Binder design against a Chitinophagaceae response regulator

The site on this response regulator from Chitinophagaceae posed a mixed chemical problem. It combined strand backbone, which needs hydrogen-bond partners when buried, with nonpolar side chains and a scattering of polar and charged groups. A 93-residue minibinder had to cover the greasy parts without stranding the polar ones. Every structure and outcome described here was computed, not measured.

Target sequence: MMHPNLVHQHLLLVDDDTDACLLFERALHKIDPLLPFTALFSGESLLIEWSSLKPGILFLDLTLPGKSGLECLAALRADSRNDRIPVIVYSNSVRMTDIAKAYERGANLFIVKPFSQQHLVNALEHVLQMDWTQDCRDRYFINNQFVPFTAGGCVA

Starting binder: SLYVKQSEDDPLVVVGVSAAVSPAEDPEDEGKLVIDLLIQFKNRETGRTFFILVTYEIDADADVEEEVREVARRMFEMFNEEQRRRRRRRRRR

Structure prediction before any mutation:
Amino acid sequence: MMHPNLVHQHLLLVDDDTDACLLFERALHKIDPLLPFTALFSGESLLIEWSSLKPGILFLDLTLPGKSGLECLAALRADSRNDRIPVIVYSNSVRMTDIAKAYERGANLFIVKPFSQQHLVNALEHVLQMDWTQDCRDRYFINNQFVPFTAGGCVA
Amino acid sequence: SLYVKQSEDDPLVVVGVSAAVSPAEDPEDEGKLVIDLLIQFKNRETGRTFFILVTYEIDADADVEEEVREVARRMFEMFNEEQRRRRRRRRRR
């Protein structure tokens, strides 16, 4: 189920790997086959089409031809009108320097690309249920779902 | 909650950790478990939140709770150390 703040919102992915884009779209359609979705394949395309697409959420790969994902993120966040739109870095990188740069440039979430379709579906389902206008929502995952840790100890 | 030793010098604090465990689906990884780990950080000074989601494999006989706790602890320490390092560089410039 999608969070009410994201209902009727357009999802945008920027990733030059067209196979990755197809897998991403397939995973989204397992969650909601009617979800509005656009894939772009370069940072330049993102910056040109940004105002016309008006996405509710952006998934952004760091490795793009020409202008990098981090450069795009910085460009988007230079305009404070874009602060409301969650930007999710969606990357194969596990480098802490990349994670730190994404954070500093205004990303909301860093996803290390899952290596299977089912884990991609699980990650996207979680992301679409988050309230990006509020603090982290408590979520329970059991057998393919996250198990939350609570204050004062491990979840029993 | 994950308890991580925290210093007043840490720019970020962990405010939530969630993990999902499943069997590996790839036949080449048979006998392994897959962890989907979500960590929520909050900036101590600004209140800004940031999330990291990683997926990784562990051996099927591993202590899952301990592995999750250790990975989350290491990511917290590495992220805060990188943030402190980057803050020091900005001050010197």

In the starting model, the binder's third strand paired with the target strand running through F110, and its helix lay against the target helix spanning M96 to E104. Edits always refer to binder residues, and each variant was built on the best design so far, called the working design.

1. L53->M appeared to improve predicted binding. In the third strand, leucine had made backbone hydrogen bonds with target F110 and V112 and packed against I111 and A123. Methionine kept all of this and also reached target H126, suggesting that a longer, flexible side chain filled the space better. The pose shifted, and binder E25 left target Q118. The edit was carried forward.

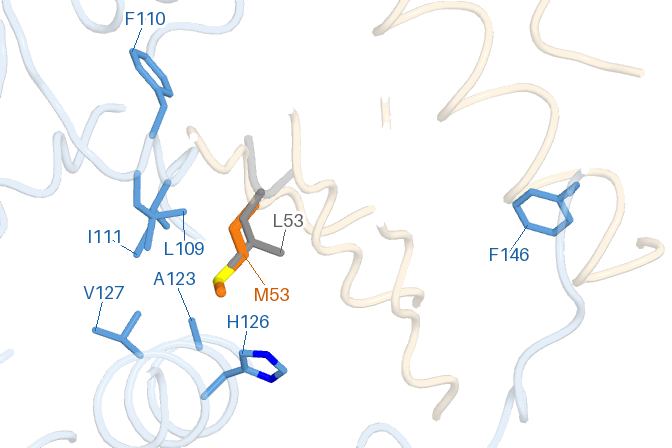
L53->M near target I111, A123 and H126, with the old side chain in gray, the new one in orange and target residues in blue. These views use one predicted model apiece and draw its polar contacts as dashes; the text goes by what most predictions agree on, which may be fewer bonds.

2. The E25->Y, T55->H variant honestly looked like a large step backward in the prediction. Loop residue 25 traded its hydrogen bond to target S116 for packing. In the third strand, histidine bonded to the backbone of target V112 and kept P114, but gave up threonine's contacts with F115 and H119. Binder D36 also lost contacts with target H119 and N122. The bulkier ring may have disturbed this area, though neither edit was tested alone.

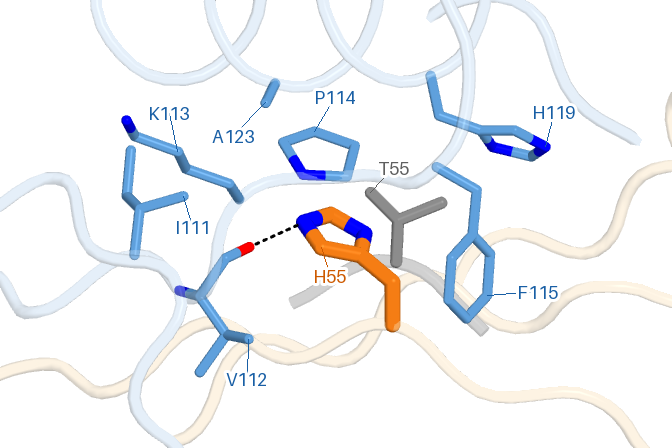
T55->H near target V112, P114, F115 and H119.

3. R87->Y was evaluated, and the computed verdict was neutral. The pose shifted, but neither side chain at this helix position made steady contact with the target. The working design stayed as it was.

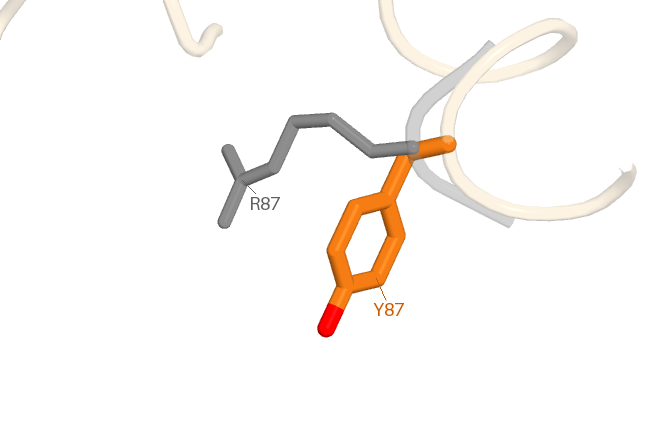
R87->Y, with no target residue close enough to be drawn.

4. After N43->W and Q83->H, the binder was predicted to hold the target far more loosely than the working design did. N43, in the second strand, had hydrogen-bonded to target Y103, while Q83, in the helix, had packed on Y103 and bonded to E104. The variant could not be placed reliably. Rings may have fitted poorly where the amides had served, but the blame could not be divided.

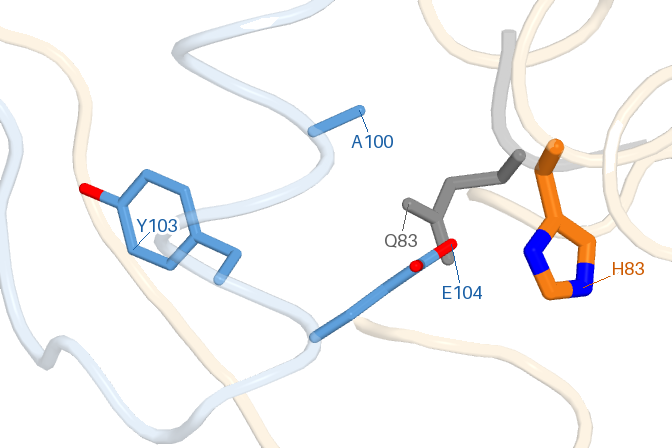
Q83->H near target A100, Y103 and E104.

5. With M78->R introduced, predicted affinity held steady. Both residues packed from the binder helix against target M96, with arginine's aliphatic stem presumably standing in for methionine. The edit was not kept.

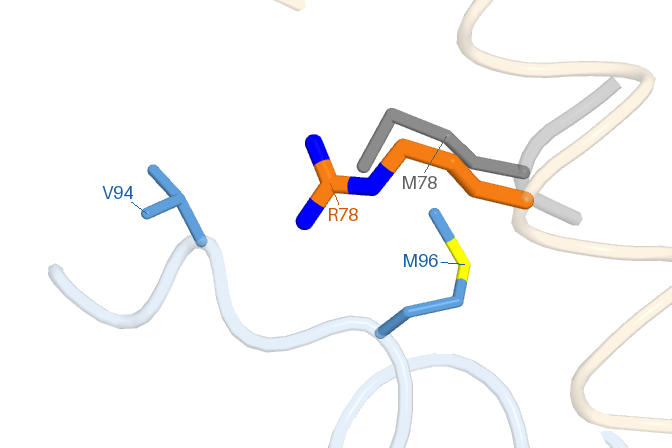
M78->R near target V94 and M96.

6. F50->A appeared to impair modelled binding severely. From the third strand, phenylalanine had nestled among target I99, Y103, A107, N108 and L109. With only a methyl group there, no dependable pose emerged. This single edit suggested that the ring anchored the interface by filling a largely nonpolar pocket.

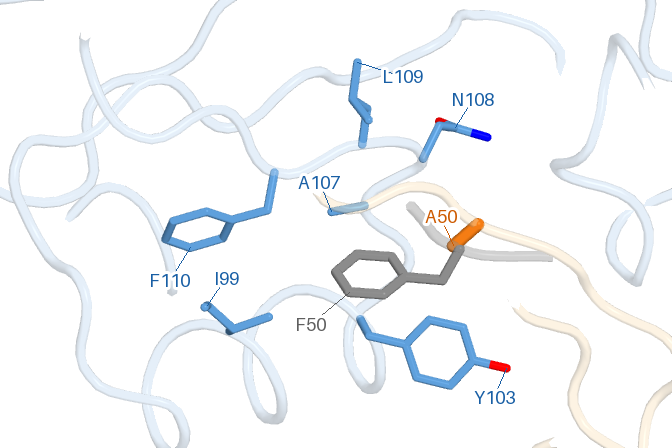
F50->A near target I99, Y103, A107, N108 and L109.

7. The L2->F, F50->Y variant looked like a major setback in the calculation. Its placement on the target was uncertain. Loop residue L2 had made no steady contact, so suspicion fell on position 50, where tyrosine's hydroxyl might have been crowded or poorly solvated between target I99 and L109. The pairing left that unproven.

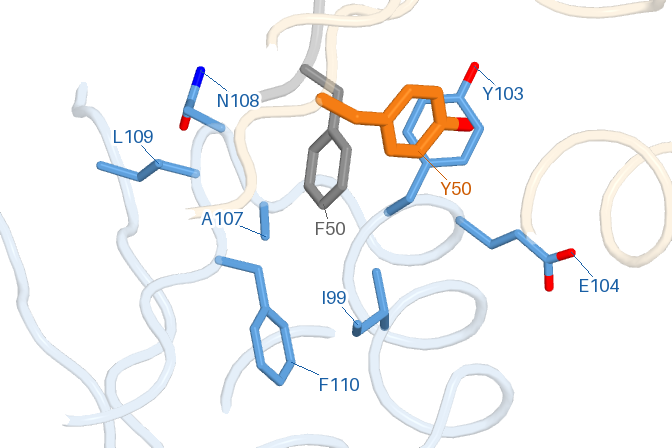
F50->Y, with the variant laid onto the earlier design's pose, near target I99, Y103, A107 and L109.

8. N43->R, F50->L and F51->I were assessed together, and the predicted verdict was a heavy loss. No convincing complex formed in the model. The edits replaced N43, the hydrogen-bond partner of target Y103, along with the pocket ring F50 and its neighbour F51. The latter had paired with the backbone of target N108 and F110 and covered L109, M130 and W132. Smaller aliphatic side chains may not have replaced the flat rings adequately, but no edit was isolated.

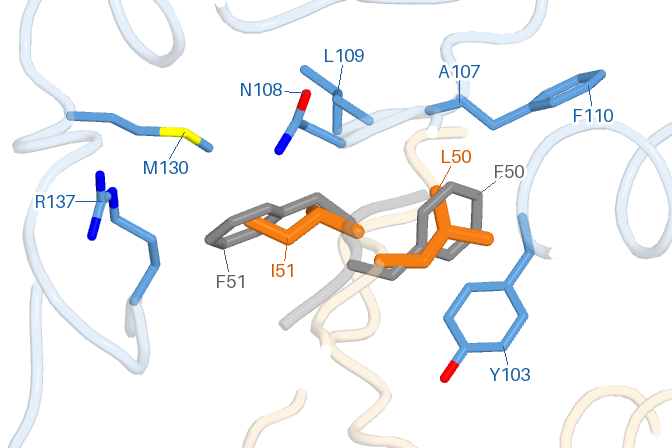
F51->I and F50->L near target Y103, L109, F110 and M130.

9. After L12->F and D36->S, the binder was expected to grip more tightly than the working design. In the first strand, phenylalanine packed on target Y103 as leucine had. In the second, aspartate had bonded to target H119 and N122, whereas serine packed on N122 and bonded to H126 through both side chain and backbone. The pose shifted: binder V17, S18 and A19 gained hydrogen bonds to target D138, H126 and R139, respectively, while packing on target F115 was lost and binder F79 left Y103. The smaller serine may have let the sheet settle closer, although credit belonged to the pair. Both edits were carried forward.

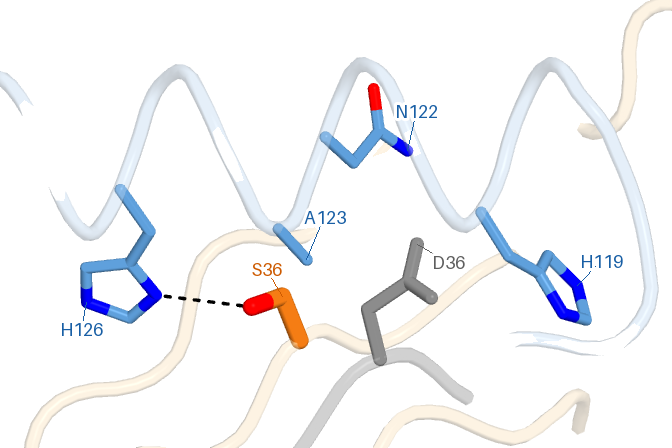
D36->S near target H119, N122, A123 and H126.

10. With K42->R in place, computed affinity stayed about level. Either residue formed a salt bridge from the second strand to target D135, so the charge seemed to matter more than the group carrying it. Lysine was retained.

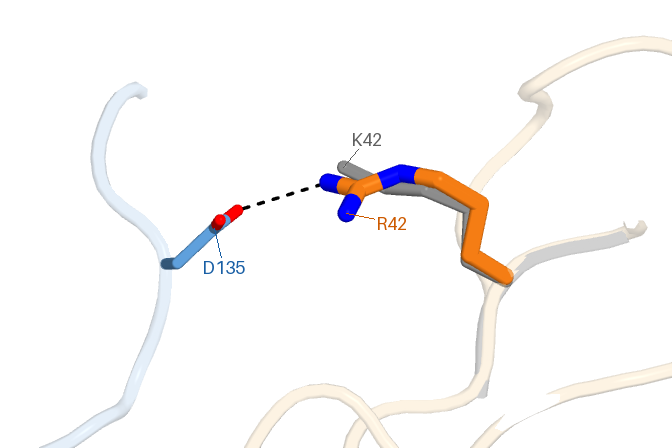
K42->R near target D135.

11. Y3->F with V15->T appeared to have no real effect on predicted binding. Loop residue 3 went from grazing target D138 to packing on D138 and F149. In the first strand, valine's packing on target D135 faded to threonine's faint contact with D135 and C136. The changes may have cancelled or each been minor, and neither was adopted.

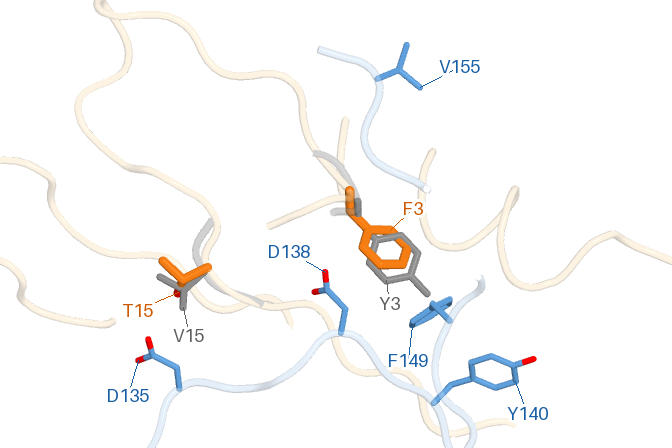
Y3->F and V15->T near target D135, D138 and F149.

12. The S1->R, A19->N, E65->Y variant looked far worse in the model. In the first strand, A19 had paired with the backbone of target R139 and F141 and packed on Y140, but asparagine made no steady contact. Terminal residue 1 switched its hydrogen bond from target D138 to Q145, and helix residue 65 left F149. The pose moved, and binder V17 and S18 lost their hydrogen bonds. Asparagine's low preference for strands was a plausible cause, though it was not tested separately.

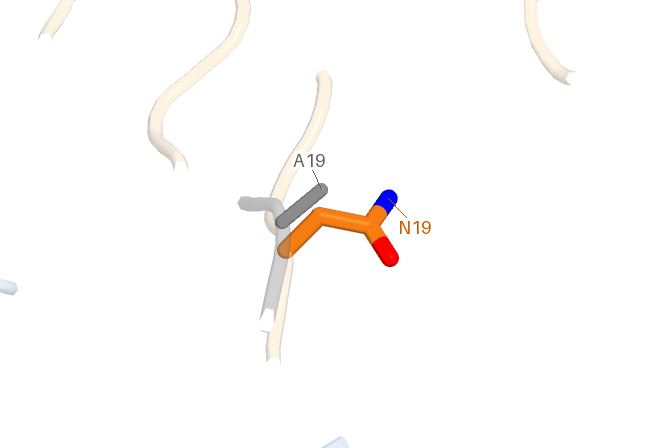
A19->N, with the old binder laid onto the new pose and no target residue close enough to be drawn.

13. L2->P drew a neutral computed verdict. In the current pose, this loop leucine had packed on target D138 and F149 and made a backbone hydrogen bond to D138. Proline lay against target G152 and G153 instead. Binder E65 gained a bond to target T150, while binder S22 lost one to N122. The terminus seemed adaptable, and the edit was dropped.

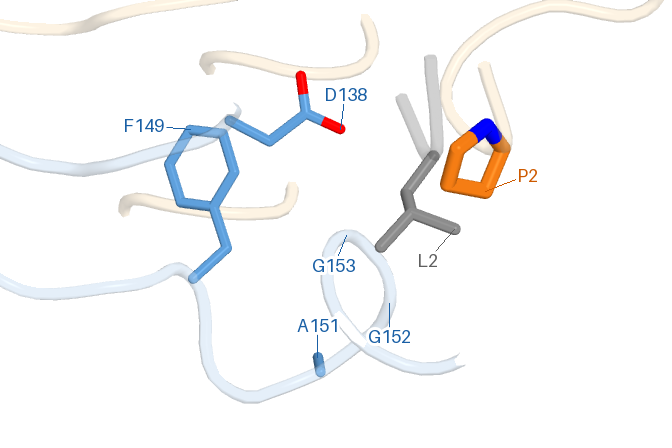
L2->P near target D138, F149, G152 and G153.

14. After T55->I and F79->Y, the modelled hold on the target was much weaker than the working design's. Isoleucine kept target H119 and added A123, while the helix tyrosine kept M96 but exchanged I99 for A100. Binder V17 and S18 lost their hydrogen bonds to target D138, R139 and H126. Extra bulk at either site may have unseated the first strand, but the local contacts alone did not explain the loss.

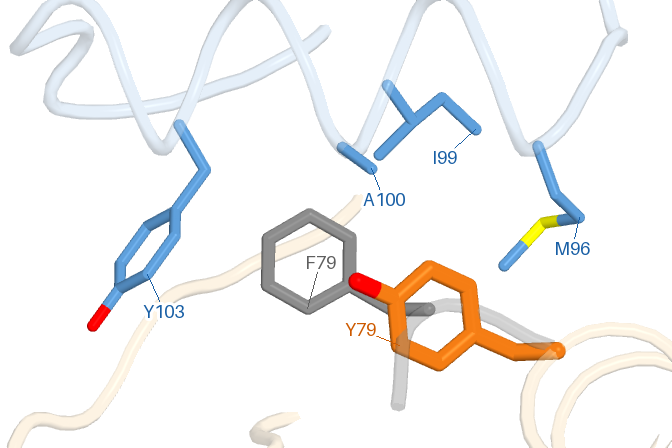
F79->Y near target M96, I99, A100 and Y103.

15. With V21->L, M53->V and R90->M introduced, predicted affinity fell sharply. First-strand residue 21 lost its backbone pairing with target F141. Valine at 53 kept its strand pairing and packed on target L109 and I111, but fell short of A123, H126 and V127. Helix residue 90 lost its salt bridge to target E104. The pose shifted, and the bonds from binder V17 and S18 disappeared again. Any of the edits could have contributed.

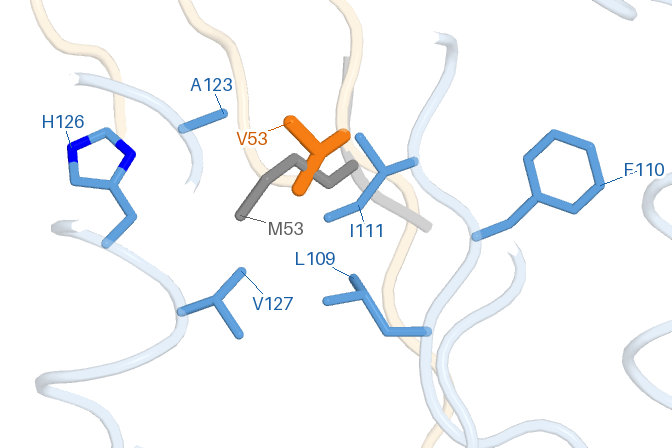
M53->V near target L109, I111, A123, H126 and V127.

16. V15->T, E57->D and F76->N together appeared to improve predicted binding. In the third strand, glutamate had only packed against target H119, whereas the shorter aspartate hydrogen-bonded to it. Threonine at 15 gave up packing on target D135 and merely brushed C136, and helix position 76 made no steady contact before or after. The new bond was the most visible explanation, but it was not isolated. All three edits were kept.

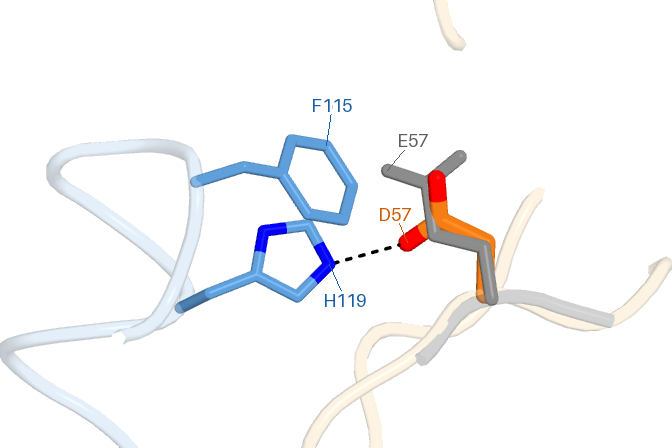
E57->D near target F115 and H119.

That last variant was the best overall, carrying L12->F, V15->T, D36->S, L53->M, E57->D and F76->N. It was predicted to bind far better than the starting design, with a confidently modelled interface.

Final binder: SLYVKQSEDDPFVVTGVSAAVSPAEDPEDEGKLVISLLIQFKNRETGRTFFIMVTYDIDADADVEEEVREVARRMNEMFNEEQRRRRRRRRRR

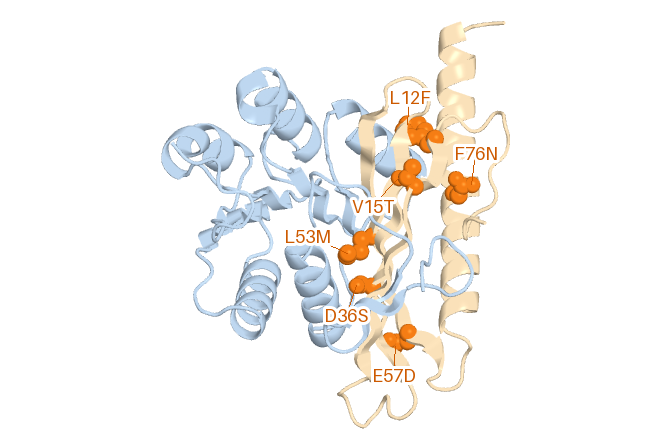
The final complex, with the target in pale blue, the binder in pale orange and side chains that differ from the start as orange spheres.

The predictions favored a binder that paired with the target's backbone in two places: through binder residues 51 and 53 along target N108 to V112, and through 17, 19 and 21 along D138 to F141. Among side chains, the clearest preferences were phenylalanine at 50, in the pocket lined by target I99, Y103 and L109, and methionine at 53, reaching toward H126. The best model also used F51 against target M130 and W132, and F12 and F79 against Y103 and M96, respectively.

Around this core, the favored designs placed short polar residues: S36 by target N122 and H126, T55 and D57 by H119, and N43 by Y103. These last preferences rested on combined edits. Positive charge faced target D135 and E104, while binder positions 2, 78 and 87 tolerated the substitutions tried singly. The predictions argued against removing the ring at 50 and, less directly, against hydroxylating it, enlarging residue 55, shortening residue 53, or disturbing the first strand's pairing at 19 and 21.